# Reading a minibinder's interface with a bacterial DUF3703 protein

The binder covers a helical surface on its target, a DUF3703 domain-containing protein from bacteria. Charged and polar side chains lie toward one end of this surface, and a leucine and several phenylalanines toward the other. The binder, a 65-residue minibinder, lays two helices against it.

Target sequence: MNKTLEDAFENEMSLGKFFYFSADFINSFSHFERAHVLGQRYVIPHTRTHFWMLRIGIKRRDLKEIVGQLFRIPVGMIGSAIGIVPTGNTGGSNVNALLKMKIPMDLQKTIDGDK

Starting binder sequence: SIERQRRLFAQPKEKLEETEAELKDAEESGALSEAAVEEKRELVKEFREIYRNVKRTLRALEAAQ

Predicted complex (target, then binder):
């Protein structure tokens, strides 16, 4: 992960944490979705985003999200490790885990700079 | 964008200032247990780290203009 991509990823992670500790779980989840898109190709960053989505699910008592993230953590780790990921997937249980999704332009530019 | 990051930066900055003030009040008043004060200290540490990371991104965007 180059410096520009890493900084963008950590910025979204930090904003996700900010909203999490402020009990704004809608905005928190949205930032972790953006972080997921940025870090999806890397095992550790990808897993970090799912772990925070799990924490949000627990705080919201959202069983669908909890179960979905327990599935996505090991599957996502394997997918990133072998280089097979559904590019642009936001990572939440509200979307199909294997669905490729359109990447927002600002995130796409950052990802393209890493290649 | 820089404009989006400026809006997002203002919230962690304000929250950090509020949380620091609450900690200072708790330490001076003696109204809270030591455990409760320590929990506020940990929260301040979290918000400081968040503030630093968000600020670093804003500074990088400003420097690129």
């Amino acid at each position: 992960m180059n410096k520009t991509l890493e900084d963008a990823f950590e910025n979204e992670m930090s904003l996700g944490k900010f909203f999490y500790f402020s009990a704004d779980f809608i905005n928190s989840f949205s930032h972790f979705e953006r972080a997921h898109v940025l870090g999806q190709r890397y095992v550790i960053p990808h897993t970090r985003t799912h772990f925070w989505m799990l924490r949000i699910g627990i705080k919201r008592r959202d069983l669908k999200e909890i179960v979905g993230q327990l599935f996505r953590i090991p599957v996502g780790m394997i997918g990133s490790a072998i280089g097979i990921v559904p590019t642009g997937n936001t990572g939440g249980s509200n979307v199909n885990a294997l669905l490729k999704m359109k990447i927002p332009m600002d995130l796409q530019k950052t990802i393209d700079g890493d290649k | 964008s820089i404009e989006r990051q400026r809006r997002l930066f203002a919230q962690p900055k304000e929250k950090l200032e509020e949380t620091e003030a609450e900690l200072k009040d708790a330490e001076e008043s003696g109204a809270l247990s030591e455990a409760a004060v320590e929990e506020k200290r940990e929260l301040v540490k979290e918000f400081r780290e968040i503030y630093r990371n968000v600020k670093r991104t804003l500074r990088a965007l400003e420097a690129a203009q």

At the start, the binder's first helix meets target residues including N11, L15, F18 and F19, while its second reaches N11, S14, L15, K17, F18 and F21. All structures and binding outcomes here come from computation rather than measurement.

Each design makes one or two swaps in the parent sequence, meaning the best-ranked binder so far, and is compared with it.

## 1. V54D

What happens when aspartate replaces valine 54 in the binder's second helix?

Result: The design ranks lower. V54 rests against target L15, whereas the variant cannot be placed on the target with confidence. A likely reason is the cost of taking a charged group out of water and setting it beside a leucine.

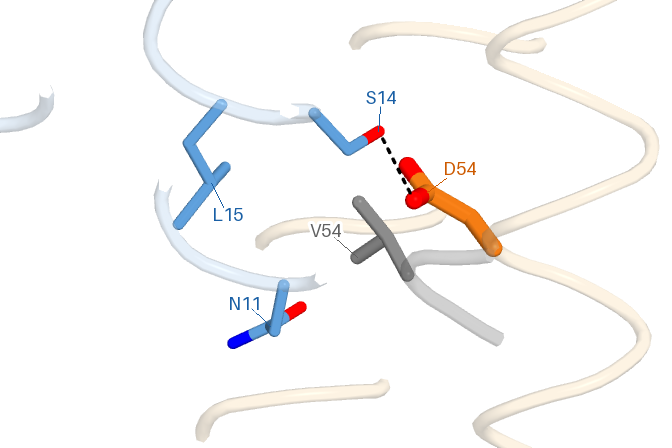
V54D near target N11, S14 and L15, with the old side chain in gray, the new one in orange and target residues in blue. Throughout, dashed lines are the polar contacts of just the one model drawn; the text goes by what most predictions agree on, which may be fewer bonds.

## 2. Q11N and I50V

How does the binder fare with one side chain shortened in each helix?

Result: The pair is predicted to be harmful. Binder Q11 touches target F18 and F19, but asparagine reaches only F18. At binder position 50, valine keeps isoleucine's contacts with target S14 and F18 and loses K17. Both swaps thin the packing, and either could be responsible.

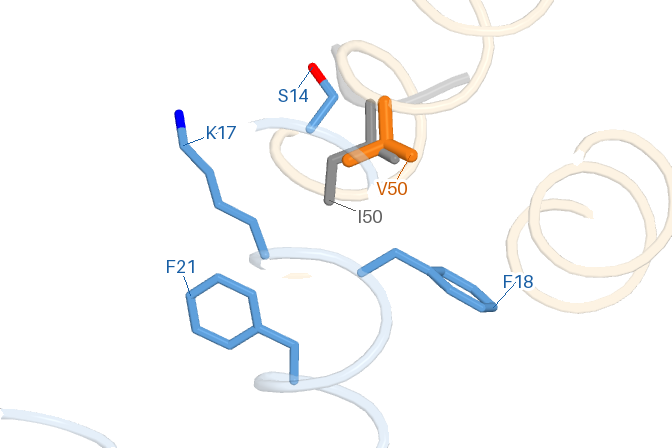
I50V with target S14, K17, F18 and F21.

## 3. V54R

Does a long, positively charged arginine suit binder position 54?

Result: V54R ranks below the parent sequence. Arginine keeps valine's contact with target L15 and adds a hydrogen bond to target N11. However, binder Q5 loses its own bond to that asparagine, and binder R4 loses a salt bridge to target E12. Making room for arginine may disturb the first helix.

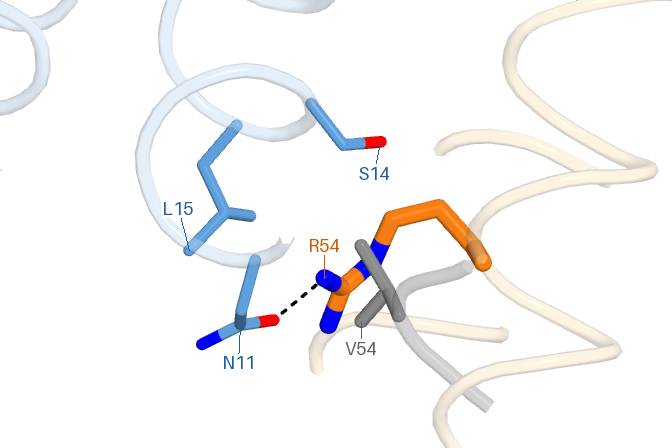
V54R beside target N11, S14 and L15.

## 4. F47Y

What does adding a hydroxyl to the ring at position 47, in the binder's second helix, do?

Result: The design ranks higher and becomes the parent sequence. Tyrosine lies against target F18 and F21, as phenylalanine does. Elsewhere, binder I50 gains target F21 and binder R56 forms a salt bridge with target D7, while binder R4 and L8 part from target E12 and H31, respectively. The hydroxyl may adjust how the binder sits while preserving the aromatic packing.

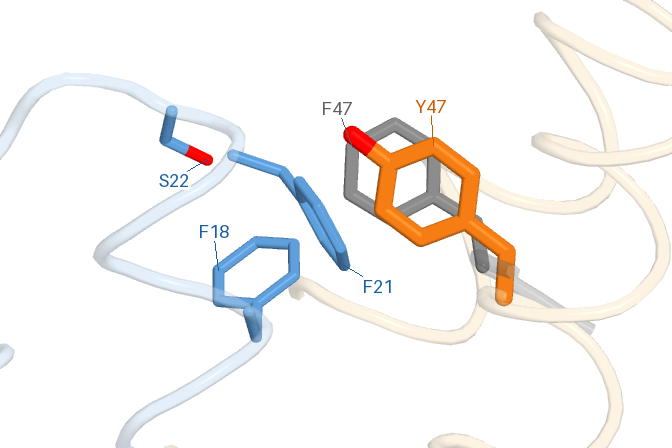
F47Y with target F18, F21 and S22.

## 5. Q5S

Can serine stand in for glutamine 5 in the binder's first helix?

Result: Q5S is predicted to be harmful. Glutamine hydrogen-bonds to target N11, while serine, probably too short, makes no lasting contact. Binder F9 now meets target N11 and L15, and binder Y47 bonds to the backbone of target F21, but these gains apparently do not compensate.

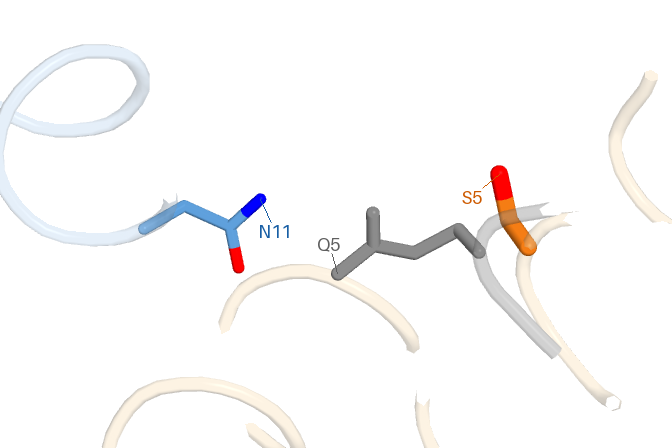
Q5S and target N11.

## 6. Q11V and Y47V

What if binder positions 11 and 47 both become valine?

Result: This design ranks far lower. In the parent sequence, both residues touch target F18, and the tyrosine also covers target F21. The variant has no reliable bound arrangement. Valine is short and favors helices only weakly, which could matter at either site, but the two effects cannot be separated.

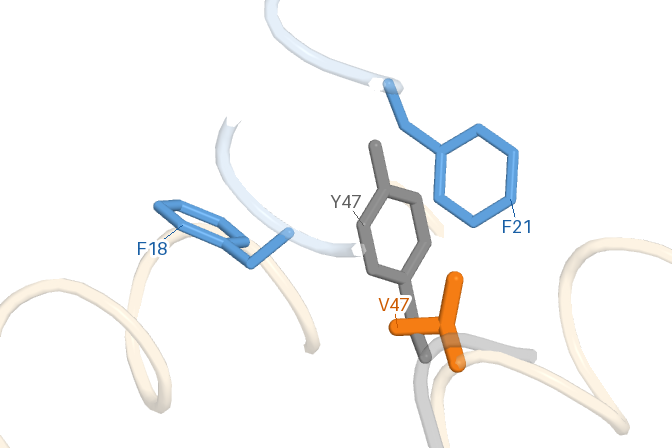
Y47V with target F18 and F21, the variant superimposed on the earlier design's pose.

## 7. Y47H

How does histidine compare with tyrosine at binder position 47?

Result: The swap is predicted to be harmless, with no clear gain, so Y47 stays. Histidine keeps the contact with target F21 but gives up F18, and binder N53 picks up target E10. A smaller aromatic ring with a polar group seems sufficient here.

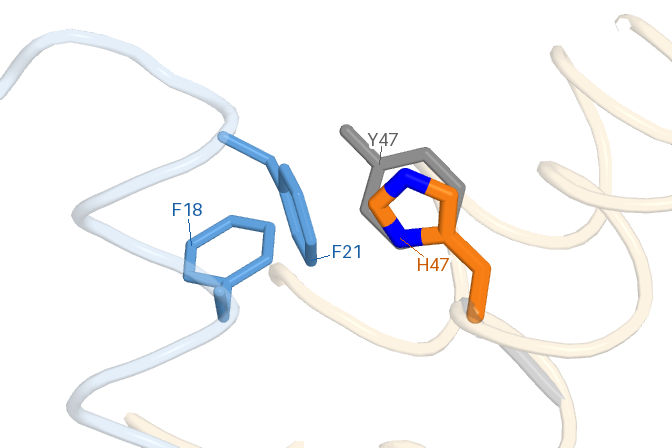
Y47H next to target F18 and F21.

## 8. N53K

What follows from putting lysine at position 53 in the binder's second helix?

Result: The design ranks lower. Asparagine's hydrogen bond to target S14 gives way to a salt bridge with target E10. The binder's first helix regains some contacts, but its I50 loses target F21. The S14 bond and nearby packing may be worth more than the new charge pair.

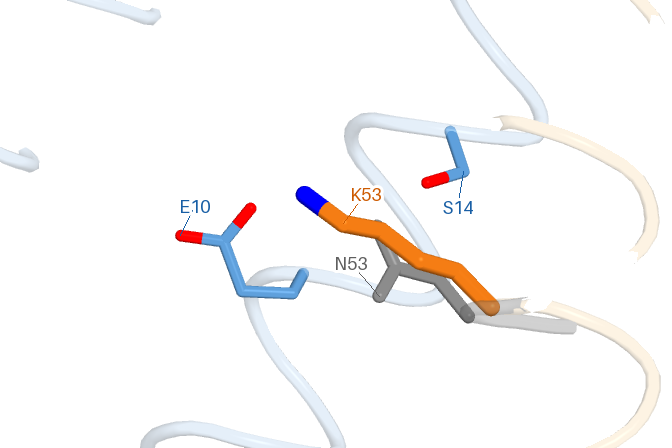
N53K with target E10 and S14.

## 9. E46Q

Does it matter if glutamate 46, in the binder's second helix, loses its charge?

Result: E46Q is predicted to be harmful. Both side chains lean on target F21, so the contacts do not explain the difference. One possibility is a lost attraction to the nearby, positively charged target K17.

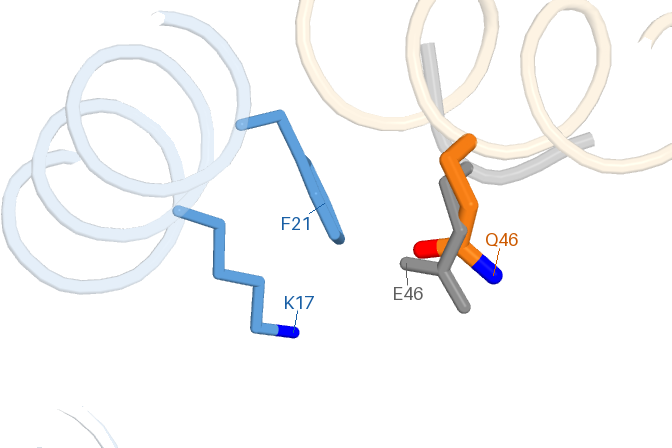
E46Q near target K17 and F21.

## 10. E14K

What does reversing the charge at position 14 of the binder's first helix do?

Result: The swap is predicted to be helpful and joins F47Y in the parent sequence. Neither glutamate nor lysine holds a contact with the target, so no direct interaction accounts for this. Longer-range electrostatics or an effect within the binder could be involved.

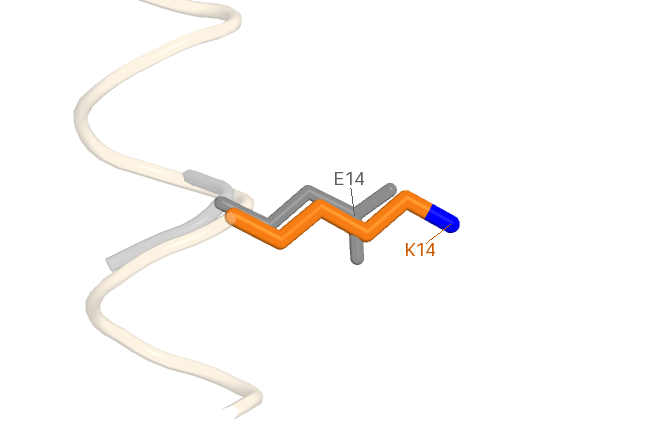
E14K, with no target residue close enough to be drawn.

## 11. Q11I

How does a hydrophobic isoleucine fare at binder position 11?

Result: Q11I ranks far below the parent sequence. Isoleucine touches target F18, just as glutamine does, but the surrounding contacts shift. Binder L8 loses target F19 and binder I50 loses target F21, while gains include a hydrogen bond from binder Y47 to target S22. Branching close to the backbone may reseat the binder, though the contacts do not clearly explain so large a drop.

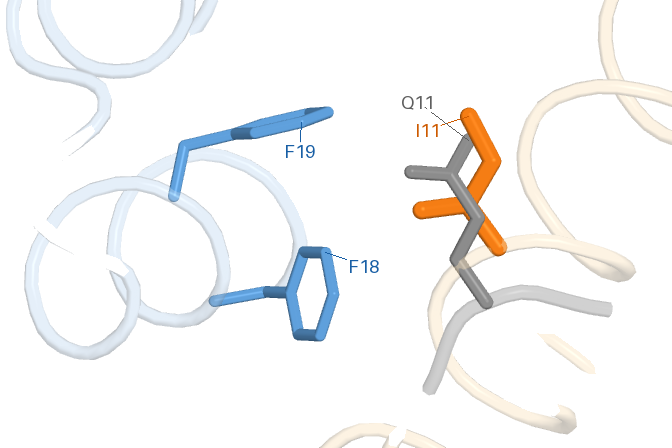
Q11I with target F18 and F19.

## 12. Y47L

Can leucine take the place of the binder's tyrosine 47?

Result: This swap is predicted to be harmful. Tyrosine sits against target F18 in the current parent sequence, whereas leucine finds no consistent partner. With tyrosine above phenylalanine and level with histidine, the position appears to prefer a flat ring bearing a polar group over hydrophobic bulk alone.

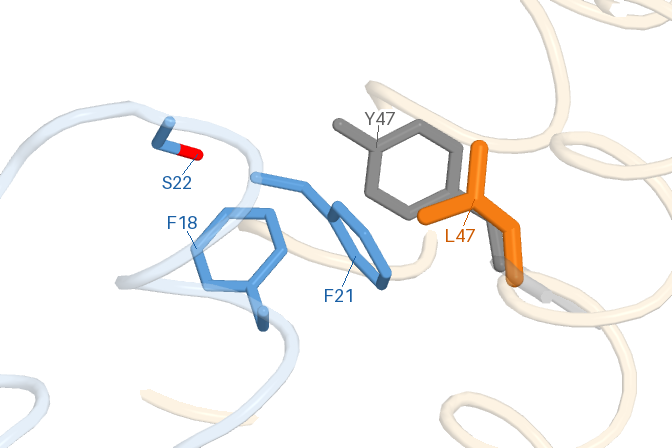
Y47L beside target F18, F21 and S22.

## 13. P12V and E17K

What comes of replacing a proline and reversing another charge in the binder's first helix?

Result: The design ranks higher, and both swaps enter the parent sequence. Valine keeps proline's contact with target F18, binder position 17 has no regular target partner before or after, and binder L43 gains target F21. Removing proline restores a backbone hydrogen-bond donor and may steady the helix, while E17K may act like E14K. Neither swap is tested alone, so neither can take the credit.

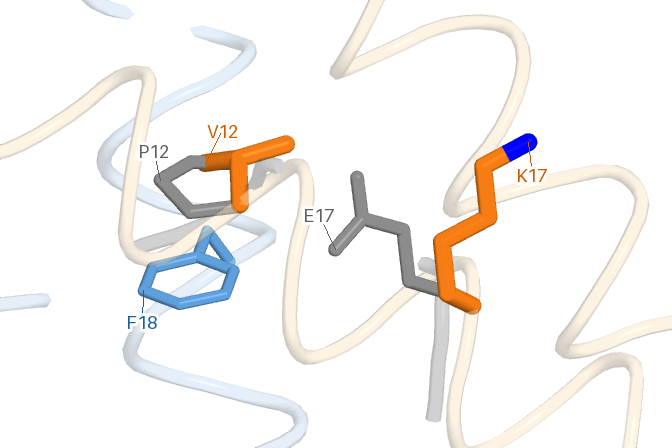
P12V and E17K with target F18.

## 14. R4L

What is the effect of leucine in place of arginine 4, early in the binder's first helix?

Result: The ranking is about the same, and R4 stays. Arginine only grazes target H31 in this parent sequence, and leucine makes no persistent contact, so there is probably little to lose.

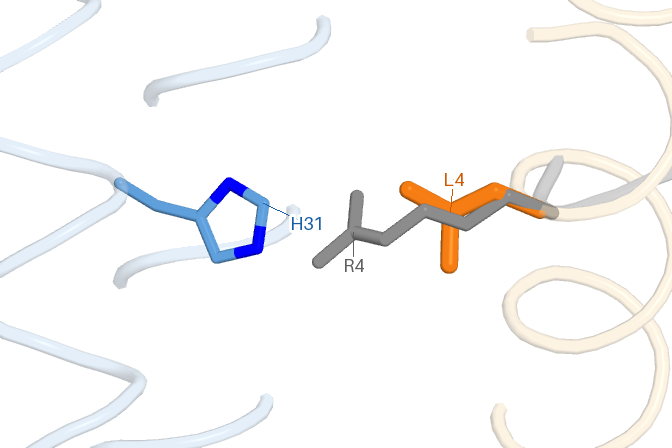
R4L and target H31.

## 15. V54F

How does a large aromatic side chain do at binder position 54?

Result: V54F ranks lower. Phenylalanine reaches target S14 and F18 as well as valine's partner, L15. Although other contacts also appear, binder Q5, L8 and K15 lose target N11, F19 and F18, respectively. As with arginine, extra bulk seems to displace the first helix. Taken with aspartate, this suggests a site for a small, nonpolar residue.

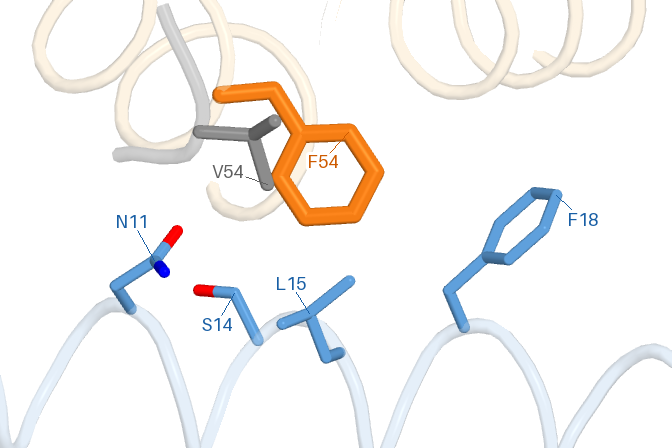
V54F among target N11, S14, L15 and F18.

## 16. L43K

What if leucine 43, in the binder's second helix, becomes lysine?

Result: The swap is predicted to be harmless but is not carried forward. Leucine rests on target F21, which lysine only brushes. Meanwhile, binder R4 hydrogen-bonds to target H31 and binder N53 meets target E10. The leucine contact may be minor, or these gains may offset its weakening.

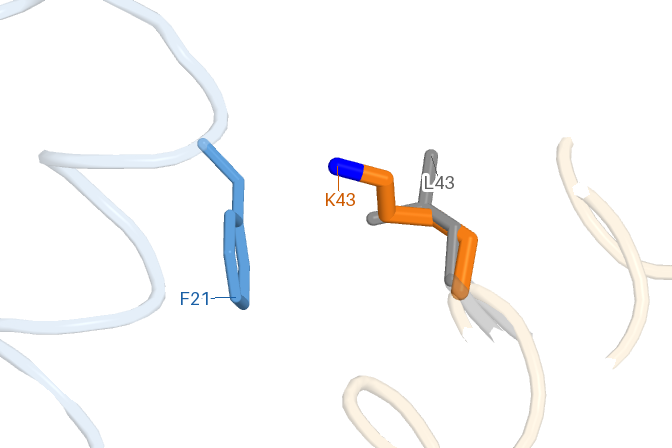
L43K near target F21.

## 17. R4N

Does a short, polar asparagine change anything at binder position 4?

Result: The design ranks about level with the parent sequence, which is retained. Arginine's glancing contact with target H31 disappears, and asparagine makes no stable one of its own. Together with R4L, this suggests that the position contributes little.

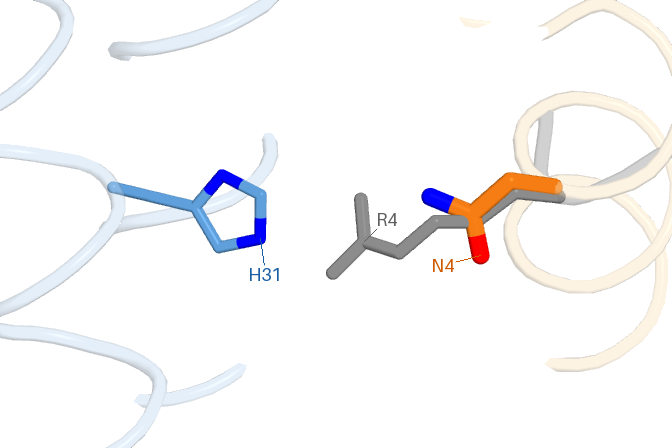
R4N with target H31.

## 18. V12I

What does one extra carbon do at binder position 12?

Result: V12I leaves the ranking essentially unchanged, so valine stays. Both residues lie against target F18, and the variant adds contacts from binder R4 to target H31 and from binder N53 to target E10. There appears to be room for a slightly larger nonpolar side chain.

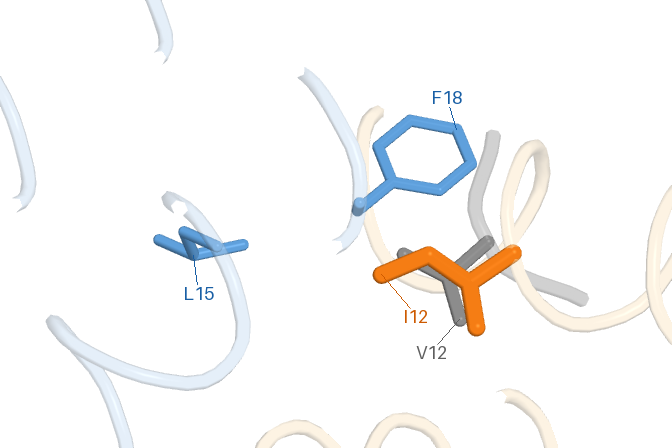
V12I beside target L15 and F18.

## 19. V12D

How does the binder respond to aspartate at position 12?

Result: The swap is predicted to be very harmful. Valine sits against target F18, but with aspartate no dependable placement of the binder emerges. Proline, valine and isoleucine all offer that ring a nonpolar surface, so burying a charge there is the likely problem.

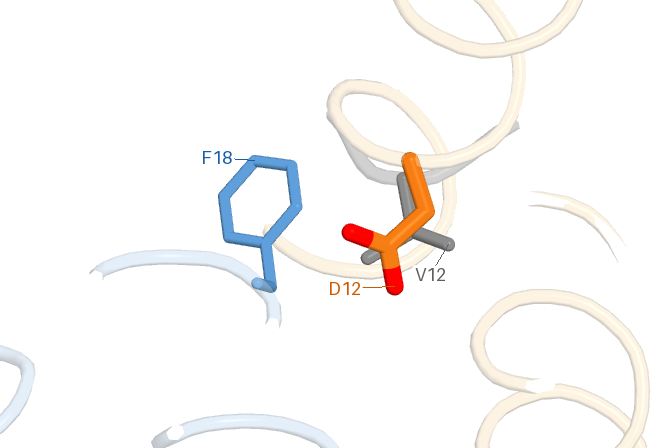
V12D with target F18.

## The best-ranked design

Design 13 is the best overall, carrying P12V, E14K, E17K and F47Y. It ranks far higher than the starting binder, and its interface is predicted with confidence.

Final binder sequence: SIERQRRLFAQVKKKLKETEAELKDAEESGALSEAAVEEKRELVKEYREIYRNVKRTLRALEAAQ

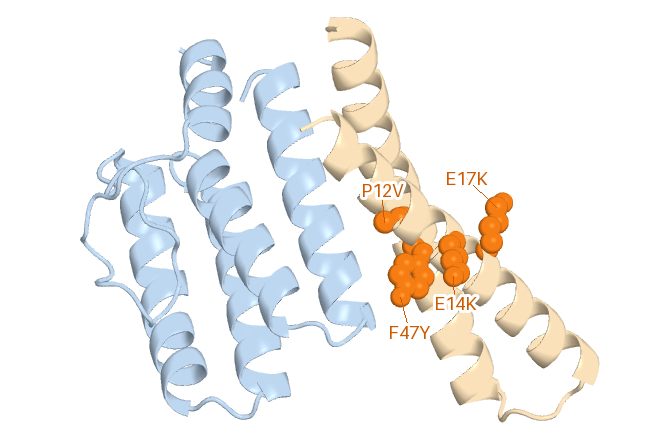
The whole final complex, with the target in pale blue, the binder in pale orange and side chains that differ from the start as orange spheres.

## What does this target want from a binder?

The predictions favor close packing around target F18 and F21. In the final model, binder Q11, V12 and K15 meet F18, binder L43 and E46 meet F21, and binder Y47 and I50 span both rings. Position 47 does best with a polar aromatic, tyrosine or histidine, and position 12 with a nonpolar valine or isoleucine. Glutamine is the preferred residue at position 11, although only its swap to isoleucine is tested alone. Beside target L15, a compact valine is favored at binder position 54.

Around this core, the predictions favor keeping binder Q5 and N53, which hydrogen-bond to target N11 and S14, respectively. They also favor the charge on binder E46, which in the final model joins E49 in forming salt bridges with target K17. Away from direct contact, lysine is favored at binder position 14, while lysine at 17 is supported only together with P12V. Binder positions 4 and 43 tolerate the swaps tried.

On the binder, the predictions argue against aspartate at 12 or 54, bulky residues at 54, isoleucine at 11 and the loss of the ring at 47. They also caution against adding a contact at the expense of the existing packing and hydrogen bonds.